# Fitting an antibody around an arginine on a DUF4864 protein

An arginine projects from a helix of this DUF4864 domain-containing protein, offering a positive charge at its tip and a greasy stalk beneath. Around it lie a methionine, several prolines and a scattering of glycines and alanines. The binder was an antibody Fv. All structures and outcomes here came from computation, and none from experiment.

Target: MLLACASGAPASPDPVPSPDLAPEAVVKIVVGALQQNDEPADDAGIATAFRFASPGNQAATGPLARFTAMIRGGYSDMLDFERATYGRMVFQGDEAAQRVTLVQANGRRSTYVFALSKQVGGERDGCWMTDAVVPVAPQDDGLIRT

Starting Fv: VH: EVQLVQSGAEVKKPGASVKVSCKASGYIILMYQIYWVRQAPGQGLEWIGEINPAFRLKNFNEKFKSRATLTVDTSTSTAYLELSSLRSEDTAVYYCARSGESGYWGQGTLVTVSS VL: DIQMTQSPSSLSASVGDRVTITCKASQNIDNYLAWFQQKPGKAPKGLIYSATYLQSGVPSRFSGSGSGTDFTLTISSLQPEDFATYYCQQSNSFPFTFGQGTKVEIK

Predicted starting complex, target first:
Amino acid sequence: MLLACASGAPASPDPVPSPDLAPEAVVKIVVGALQQNDEPADDAGIATAFRFASPGNQAATGPLARFTAMIRGGYSDMLDFERATYGRMVFQGDEAAQRVTLVQANGRRSTYVFALSKQVGGERDGCWMTDAVVPVAPQDDGLIRT
Amino acid sequence: EVQLVQSGAEVKKPGASVKVSCKASGYIILMYQIYWVRQAPGQGLEWIGEINPAFRLKNFNEKFKSRATLTVDTSTSTAYLELSSLRSEDTAVYYCARSGESGYWGQGTLVTVSS
Amino acid sequence: DIQMTQSPSSLSASVGDRVTITCKASQNIDNYLAWFQQKPGKAPKGLIYSATYLQSGVPSRFSGSGSGTDFTLTISSLQPEDFATYYCQQSNSFPFTFGQGTKVEIK
């Protein structure tokens, strides 16, 4: 029995990487977890984001305490933001990328590219996982006034 | 294919500064941290520090923190190490490397510090 | 700083031998351990990351094992191109530190 819910839903089980999750679902899980970073416990969202980080990403950014400091020090706009908009996922073989724009309660916007790959071998074989999340300049074509 | 290509060898006098470049190709430089390592002649490897190009967040070995500057020019996909107040014991080969799947190293830059 | 101690400092072996190199961390580093190969006059080359994951393009005769404080690099059947110096490196805590190296020489 898998979770599903969006708003007002009961607490979901802690999501884990799975070959059944499409890369779009992985990004939404990570972004949603960071949006509710302290649910059900302090920094639970950051822990979820780290759990979906590929082995190579974890080698570069871990342990979890170091990853947490990185998020808080450089990616803090990803925590507790008001809403997200998702660009089109772009695929190249077993790699994928998606642009995500986050809007803070104070109106500030931050845009990130999620880079993902489908894992080959090991415990996570067949799972899409995040290789990197990089900030990019906001696209002006994302403004609606024109 | 991933490549890290470094600038050429340098000869410096004590008290000078050196700036080593590391040009990345075959991947998006913003996706990975770059770290710097040196190796004195006949000796092991010593980690200097790293830079996260996305936010230019830096972490240093405290031994080098007061003298080392790490920068990235994303428009040229090039990372830089600048080391100031050089001493003869700074004579070493300086390497850049990509974090994560850390199999990708630059070819090394020999810096010789002598009078 | 976390000390990384390799054993042995050097060894002599013949082509076809099974070679084992160990690396001991002065405190728990979980799986934040990498192995590198370096030939004279060349840059290090990554072999293993996260203690057990083989880098892309590295021959399957190389394998890594261990977690916590005790780690092992194994070469199942030594080849002529494997005569080099091997280093472990921890990435659990700043500053990242390397073992002193293990030189593998032809017998």
């Amino acid at each position: 029995m898998l979770l599903a819910c969006a708003s007002g839903a009961p607490a979901s089980p802690d999501p884990v990487p799975s070959p059944d999750l499409a890369p779009e679902a992985v990004v939404k899980i990570v972004v949603g977890a960071l949006q509710q970073n302290d649910e059900p416990a302090d920094d639970a969202g950051i822990a979820t984001a780290f759990r979906f980080a590929s082995p190579g990403n974890q080698a570069a950014t871990g342990p979890l305490a170091r990853f947490t400091a990185m998020i808080r020090g450089g990616y803090s706009d990803m925590l507790d933001f008001e809403r997200a908009t998702y660009g089109r996922m772009v695929f190249q073989g077993d790699e994928a990328a998606q642009r995500v724009t986050l809007v803070q309660a104070n109106g500030r916007r931050s845009t990130y590219v999620f880079a993902l790959s489908k894992q080959v071998g090991g415990e996570r074989d067949g799972c899409w996982m995040t290789d990197a999340v990089v900030p990019v300049a906001p696209q002006d074509d994302g403004l609606i006034r024109t | 294919e991933v490549q890290l290509v470094q600038s050429g060898a340098e000869v410096k006098k004590p008290g000078a500064s050196v700036k080593v470049s590391c040009k990345a190709s075959g991947y998006i430089i913003l996706m990975y941290q770059i770290y710097w390592v040196r190796q004195a002649p006949g000796q092991g490897l010593e980690w200097i520090g790293e830079i996260n190009p996305a936010f230019r967040l830096k972490n240093f070995n405290e031994k080098f923190k007061s003298r080392a500057t790490l920068t990235v020019d994303t428009s040229t996909s090039t990372a830089y190490l600048e080391l100031s107040s050089l001493r003869s014991e700074d004579t070493a080969v300086y390497y850049c490397a990509r974090s994560g799947e850390s199999g990708y190293w630059g070819q090394g830059t020999l810096v010789t510090v002598s009078s | 700083d976390i000390q990384m101690t390799q054993s042995p400092s050097s060894l002599s072996a013949s082509v076809g031998d099974r070679v084992t190199i160990t690396c001991k961390a002065s405190q728990n580093i979980d799986n934040y351990l990498a192995w590198f190969q370096q030939k004279p006059g060349k840059a290090p080359k990554g072999l293993i990351y996260s203690a057990t994951y083989l880098q892309s393009g590295v021959p399957s005769r190389f394998s890594g094992s261990g977690s916590g404080t005790d780690f092992t690099l194994t070469i199942s059947s030594l080849q002529p191109e494997d005569f080099a110096t091997y280093y472990c490196q921890q990435s659990n805590s700043f500053p990242f530190t390397f073992g002193q190296g293990t030189k593998v020489e032809i017998k």

Numbering runs sequentially along each chain. Antibody residues are marked VH or VL, and all others belong to the target. Each mutant was built on the best design so far, the incumbent, and compared with it.

## The rim of the site and the loops between

The first mutant changed VH phenylalanine 55 to leucine and VL tyrosine 49 to glutamate. In CDR-H2, the phenylalanine had rested against Gly74, Tyr75 and Pro135, while the framework tyrosine had covered Pro55 and Gly56. The binder bearing these edits was predicted to stick less well than the incumbent. It had no reliable pose, though a charge seems a poor cover for proline and glycine.

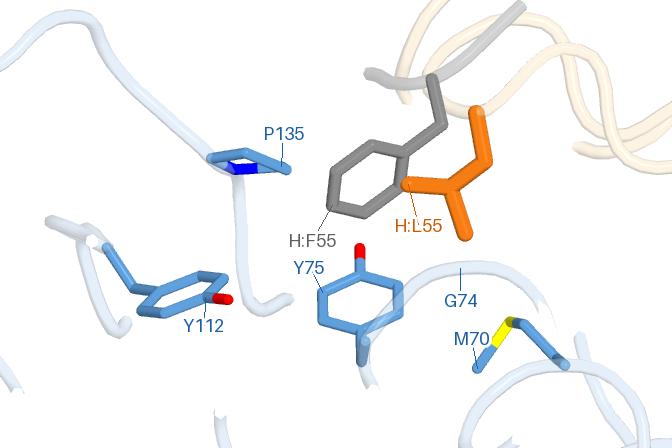
VH phenylalanine 55 to leucine near Gly74, Tyr75 and Pro135, with the old side chain gray, the new one orange and the target blue. Each close-up shows one of several predicted models, with close polar atoms joined by dashes; a bond that most other predictions lack is treated as absent in the text.

Next came VH glycine 100 to histidine and VL tyrosine 53 to glutamate. The CDR-H3 glycine had grazed Gly56, Ala59 and Ala60, and the CDR-L2 tyrosine had leaned on Pro55. The result was likely a poorer binder. Its placement was uncertain, but there may be little room for a side chain where that glycine sat.

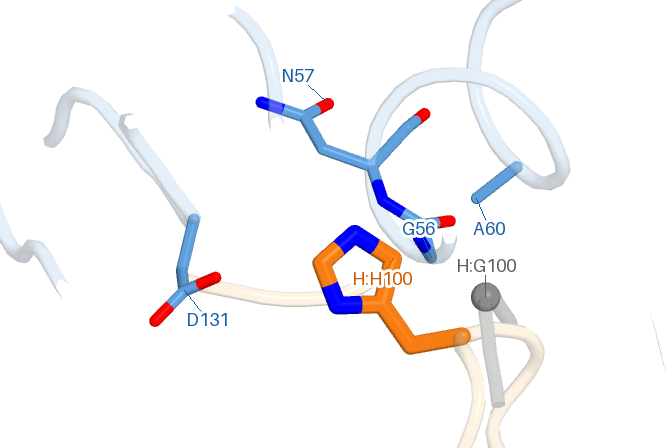
VH glycine 100 to histidine beside Gly56 and Ala60.

VH asparagine 52 to leucine was paired with VL phenylalanine 96 to aspartate. The old residues had only brushed Met70 and Arg66, respectively. This variant was expected to leave the antibody less able to bind. No convincing pose emerged, so nothing showed that the aspartate could pair with the arginine.

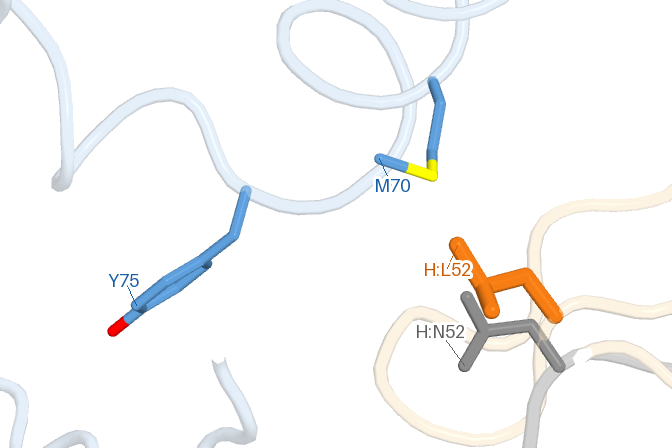
VH asparagine 52 to leucine near Met70 and Tyr75.

Another mutant combined VH glycine 100 to aspartate with VL tyrosine 32 to isoleucine, replacing a CDR-L1 ring that lay over Ala59, Gly62 and Pro63. Set against the incumbent, it was a far weaker binder in the model. It could not be placed dependably. Crowding at VH 100 and loss of the flat ring were both plausible causes.

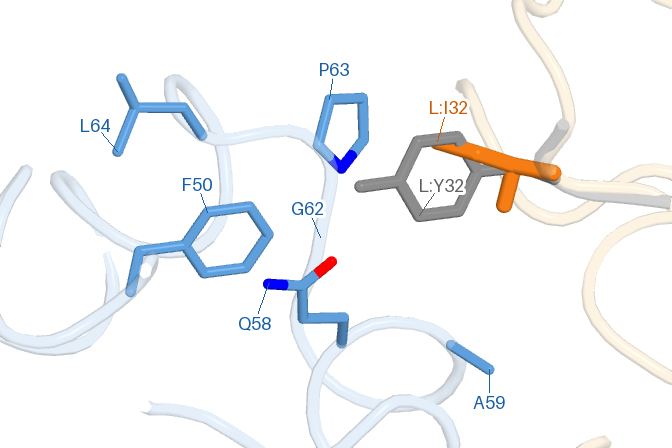
VL tyrosine 32 to isoleucine near Ala59, Gly62 and Pro63, with the variant laid onto the earlier pose.

## Arg66, Met70 and their surroundings

VH glutamine 33 to phenylalanine came with VH glutamate 101 to histidine. The CDR-H1 glutamine had hydrogen-bonded to Arg66, and the glutamate had sat against Gly56. The computed outcome was much tighter binding, and this mutant became the incumbent. VH Phe33 packed against Met70, while VH His101 found no consistent partner. VH Leu57 reached Met70 and Gly73, and VL Phe96 closed on Arg66, though VL Tyr32 let go of Ala59. Nonpolar packing around the methionine may have outweighed the lost hydrogen bond, but removing the glutamate's charge could also have helped.

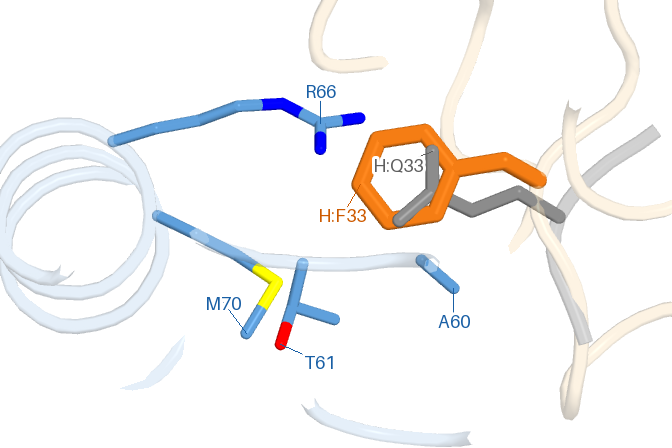
VH glutamine 33 to phenylalanine among Thr61, Arg66 and Met70.

VH isoleucine 28 to glutamate and VL tyrosine 32 to arginine followed. The isoleucine had no regular contact, whereas the tyrosine still covered Gly62 and Pro63. A binder with both edits was predicted to hold on far less well. Its pose was unresolved, although a flexible, charged side chain would seem a poor substitute for a ring on that loop.

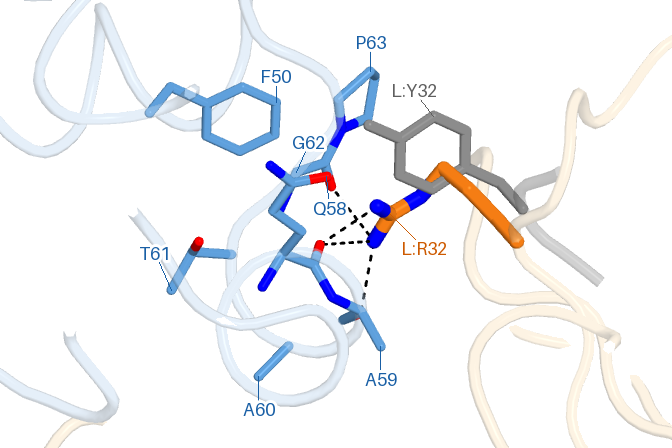
VL tyrosine 32 to arginine near Gly62 and Pro63.

VH phenylalanine 55 to leucine was tried again, now with VL tyrosine 53 to arginine. The old rings had touched Gly74, Tyr75 and Pro135 on one side and Pro55 on the other. This was likely a better binder, and both edits were carried forward. VH Leu55 kept Gly74 and Tyr75, and VL Arg53 kept Pro55. VH Met31 met Ala115, while contacts from VH Ala54 to Pro135, VH Leu57 to Gly73 and VL Tyr49 to Gly56 lapsed. The contacts did not explain the gain, but leucine's acceptability here cast suspicion on VL Glu49 in the first mutant.

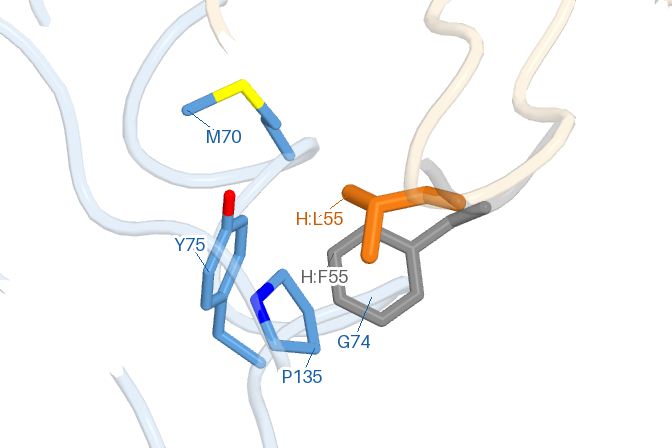
VH phenylalanine 55 to leucine beside Gly74, Tyr75 and Pro135.

## The light chain at Gly62 and Pro63

VH leucine 30 to isoleucine was combined with VL serine 91 to asparagine. The leucine had packed on Val134, and the CDR-L3 serine had skimmed Ala59, Gly62 and Pro63. The variant was expected to be much less able to bind. VL Asn91 pressed on Pro63 and the antibody shifted. VH Tyr32 gained Ala60, and VH Phe33 and VH Glu50 packed against Arg66. However, VH Ile30 slipped off Val134, VH Met31 left Ala115 and Ala132, and VL Tyr32 left Gly62. Either edit might have pried CDR-H1 from the target's strands.

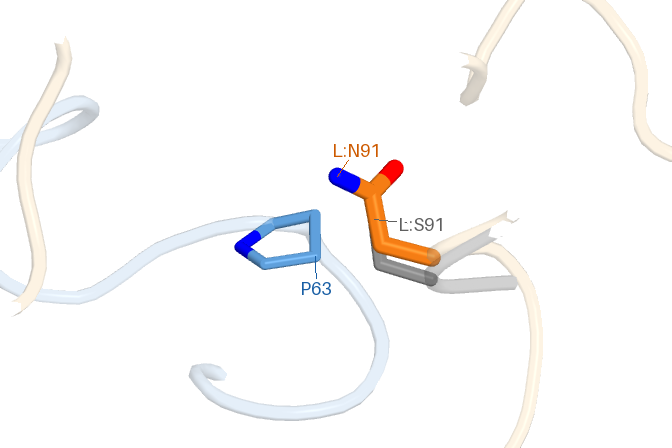
VL serine 91 to asparagine at Pro63, with the old binder laid onto the new pose.

VL serine 91 to glutamate and VL phenylalanine 96 to tyrosine altered two lightly engaged residues, the latter at Arg66. Compared with the incumbent, this was a much weaker predicted binder. VL Tyr96 hydrogen-bonded to Arg66 and VH Ala54 regained Pro135, but VL Glu91 merely grazed the serine's old neighbours. Burying a charge without a partner may have been costly.

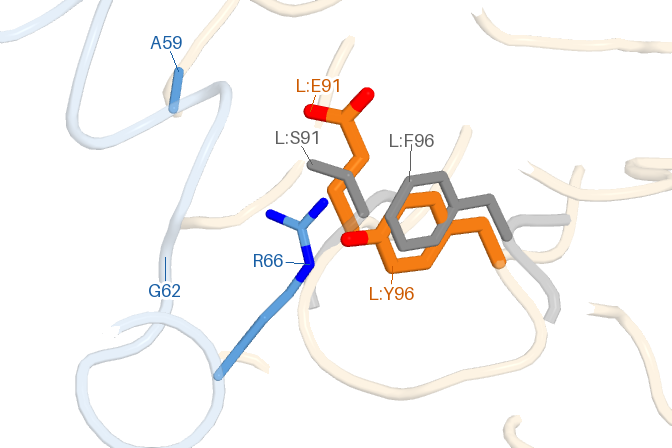
VL serine 91 to glutamate and VL phenylalanine 96 to tyrosine near Ala59, Gly62 and Arg66.

Subtler edits, VL tyrosine 32 to phenylalanine and VL serine 91 to threonine, changed two residues facing Gly62 and Pro63. Computation gave far weaker binding. The pose moved: VL Phe32 added Phe50, VH Ser99 met Ala60, and VH Phe33 and VL Phe96 settled on Arg66. VH Met31 lost Ala115, and VL Thr91 only brushed the loop. Every larger residue at VL 91 had now accompanied a large drop, suggesting tight space, though the missing tyrosine hydroxyl might also have mattered.

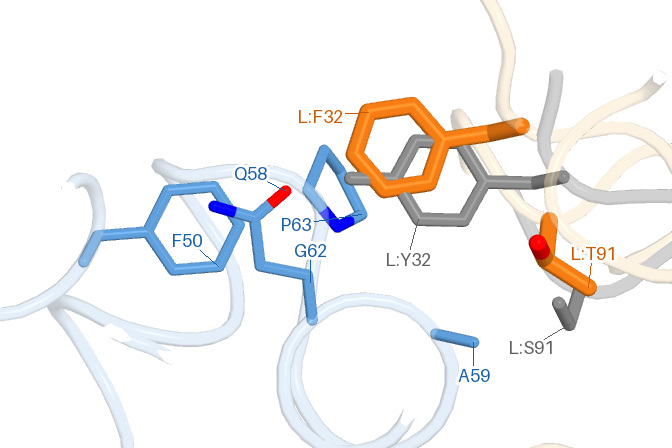
VL tyrosine 32 to phenylalanine and VL serine 91 to threonine near Phe50, Gly62 and Pro63.

## The heavy chain along the strands and at Tyr75

VH isoleucine 28 to methionine and VH serine 99 to asparagine replaced residues in faint contact with Arg145 and Ala60, respectively. The mutant was predicted to stick about as well as the incumbent, which stayed. VH Met28 reached Leu143 and VH Asn99 packed on Ala60, apparently to little net benefit.

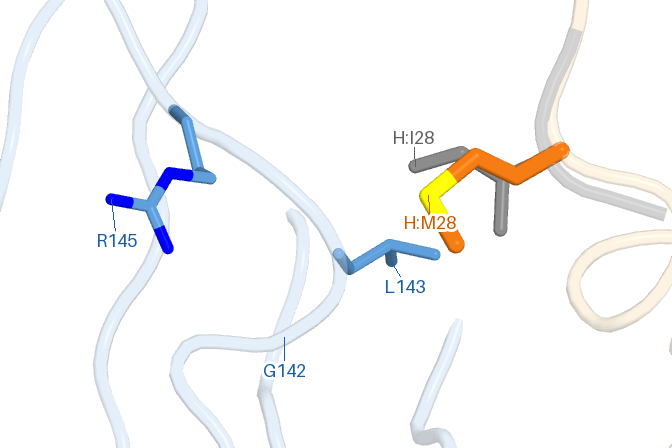
VH isoleucine 28 to methionine near Leu143 and Arg145.

VH leucine 30 to asparagine and VH leucine 55 to phenylalanine replaced the leucines on Val134 and on Gly74 and Tyr75. The pair likely made a far poorer binder, with no trustworthy pose. Earlier incumbents had accommodated VH Phe55, so the polar amide facing a valine was the likelier culprit.

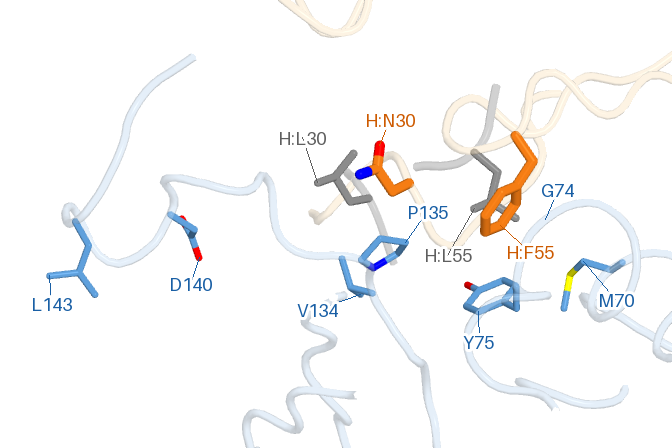
VH leucine 55 to phenylalanine and VH leucine 30 to asparagine near Gly74, Tyr75 and Val134.

VH leucine 55 to methionine, at Gly74 and Tyr75, was joined by VL tyrosine 32 to alanine, at Gly62 and Pro63. These edits were expected to leave the antibody far less able to bind. The model settled on no clear arrangement. Alanine probably left the loop uncovered, though the methionine could not be cleared of blame.

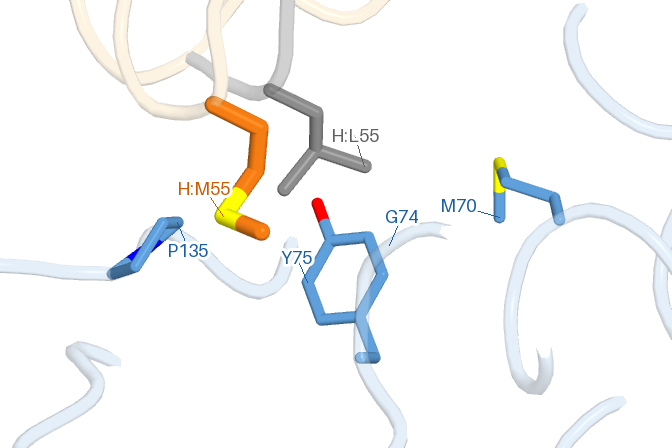
VH leucine 55 to methionine near Gly74 and Tyr75.

VH phenylalanine 33 to histidine came with VH leucine 55 to tyrosine. The phenylalanine had lain on Met70, and the leucine on Gly74 and Tyr75. Against the incumbent, the modelled binder was far weaker. VH His33 hydrogen-bonded to Arg66 instead, VH Tyr55 kept the leucine's partners, and VH Ala54 touched Pro135. The hydrogen bond seemed a poor trade for nonpolar packing.

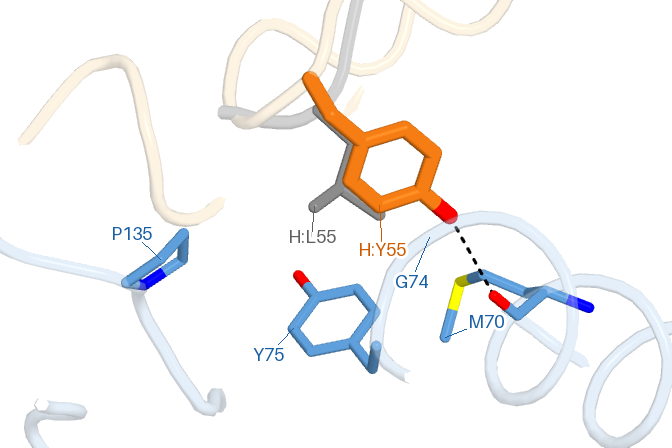
VH leucine 55 to tyrosine beside Met70, Gly74 and Tyr75.

VH leucine 55 to tyrosine was also tested with VH phenylalanine 33 to glutamine, altering the same contacts. Computed binding was weaker than the incumbent's. VH Gln33 recovered its bond to Arg66 and VH Ala54 touched Pro135, but VH Tyr55 held only Gly74 and VH Met31 lost Ala115. The smaller drop suggested that glutamine suited VH 33 better than histidine. The tyrosine's own share remained unknown.

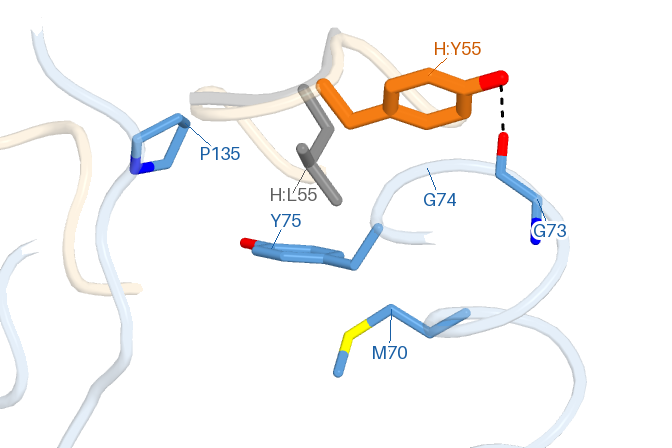
VH leucine 55 to tyrosine near Gly73, Gly74 and Tyr75.

VH leucine 55 to isoleucine was paired with VL asparagine 92 to phenylalanine. The leucine had contacted Gly74 and Tyr75, while the CDR-L3 asparagine had just reached Pro63. The binder bearing them was predicted to stick better, and it became the incumbent. VH Ile55 added Pro135, and VL Phe92 packed on Pro63. Arg66 lost its salt bridge to VH Glu50 but gained a hydrogen bond to the VL Ser91 backbone and packing from VL Phe96. Better coverage of either proline could explain the gain.

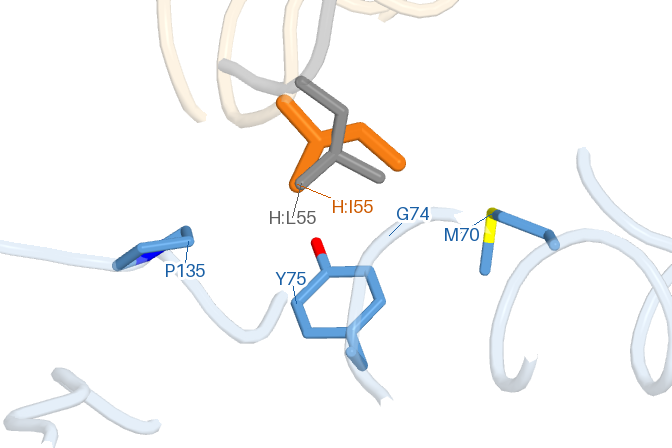
VH leucine 55 to isoleucine among Gly74, Tyr75 and Pro135.

VH methionine 31 to leucine and VH histidine 101 to tyrosine changed residues then touching Ala115 and Ala132, and Gly56, respectively. This binder was likely on par with the incumbent and was not adopted. VH Leu31 kept only Ala132 and VH Tyr101 stayed on Gly56, so both positions appeared to have some latitude.

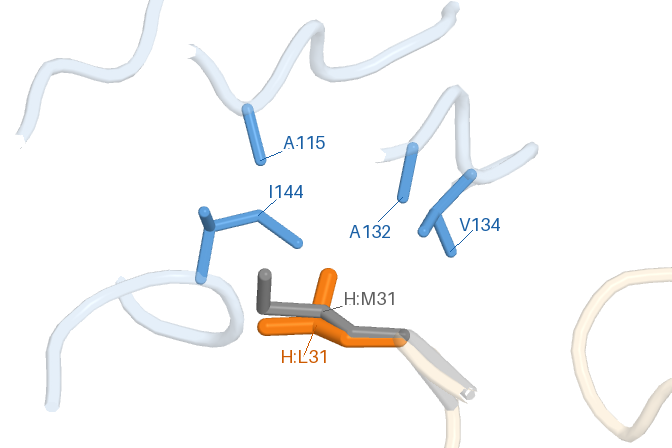
VH methionine 31 to leucine near Ala115, Ala132 and Val134.

## The interface as a whole

The best design carried VH Phe33, Ile55 and His101 with VL Arg53 and Phe92. It was predicted to bind far better than the starting Fv, with a confidently modelled interface.

Its sequence: VH: EVQLVQSGAEVKKPGASVKVSCKASGYIILMYFIYWVRQAPGQGLEWIGEINPAIRLKNFNEKFKSRATLTVDTSTSTAYLELSSLRSEDTAVYYCARSGHSGYWGQGTLVTVSS VL: DIQMTQSPSSLSASVGDRVTITCKASQNIDNYLAWFQQKPGKAPKGLIYSATRLQSGVPSRFSGSGSGTDFTLTISSLQPEDFATYYCQQSFSFPFTFGQGTKVEIK

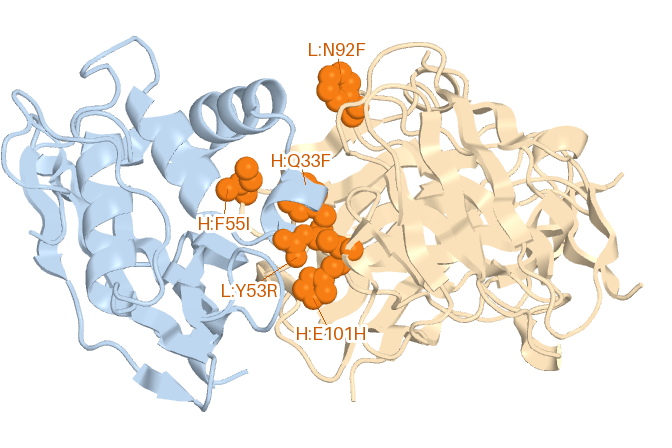
The final complex, with the target pale blue, the binder pale orange and side chains that differ from the start as orange spheres.

In this model, VH Phe33 rested on Thr61, leaving Met70 to VH Leu57. VH Ala54 touched Val134, and VL Arg53 formed a salt bridge with Glu123.

Because edits came in pairs, preferences at single positions remain inferences. The predictions favor surrounding Arg66 with aromatic rings at VL 94 and 96, plus a backbone hydrogen bond from a small serine at VL 91. They favor phenylalanine at VH 33, tyrosine at VL 32 over Gly62 and Pro63, and another ring at VL 92. Branched nonpolar side chains suit VH 55, against Gly74, Tyr75 and Pro135, and VH 30, where leucine meets Val134. VH 31 appears to accept methionine or leucine at Ala132, while Pro55 suits tyrosine at VL 49 and arginine at VL 53.

The predictions argue against acidic residues facing Pro55, enlarging VH Gly100 or VL Ser91, replacing VL Tyr32 or VH Leu30, and giving up nonpolar packing for a side-chain hydrogen bond to Arg66.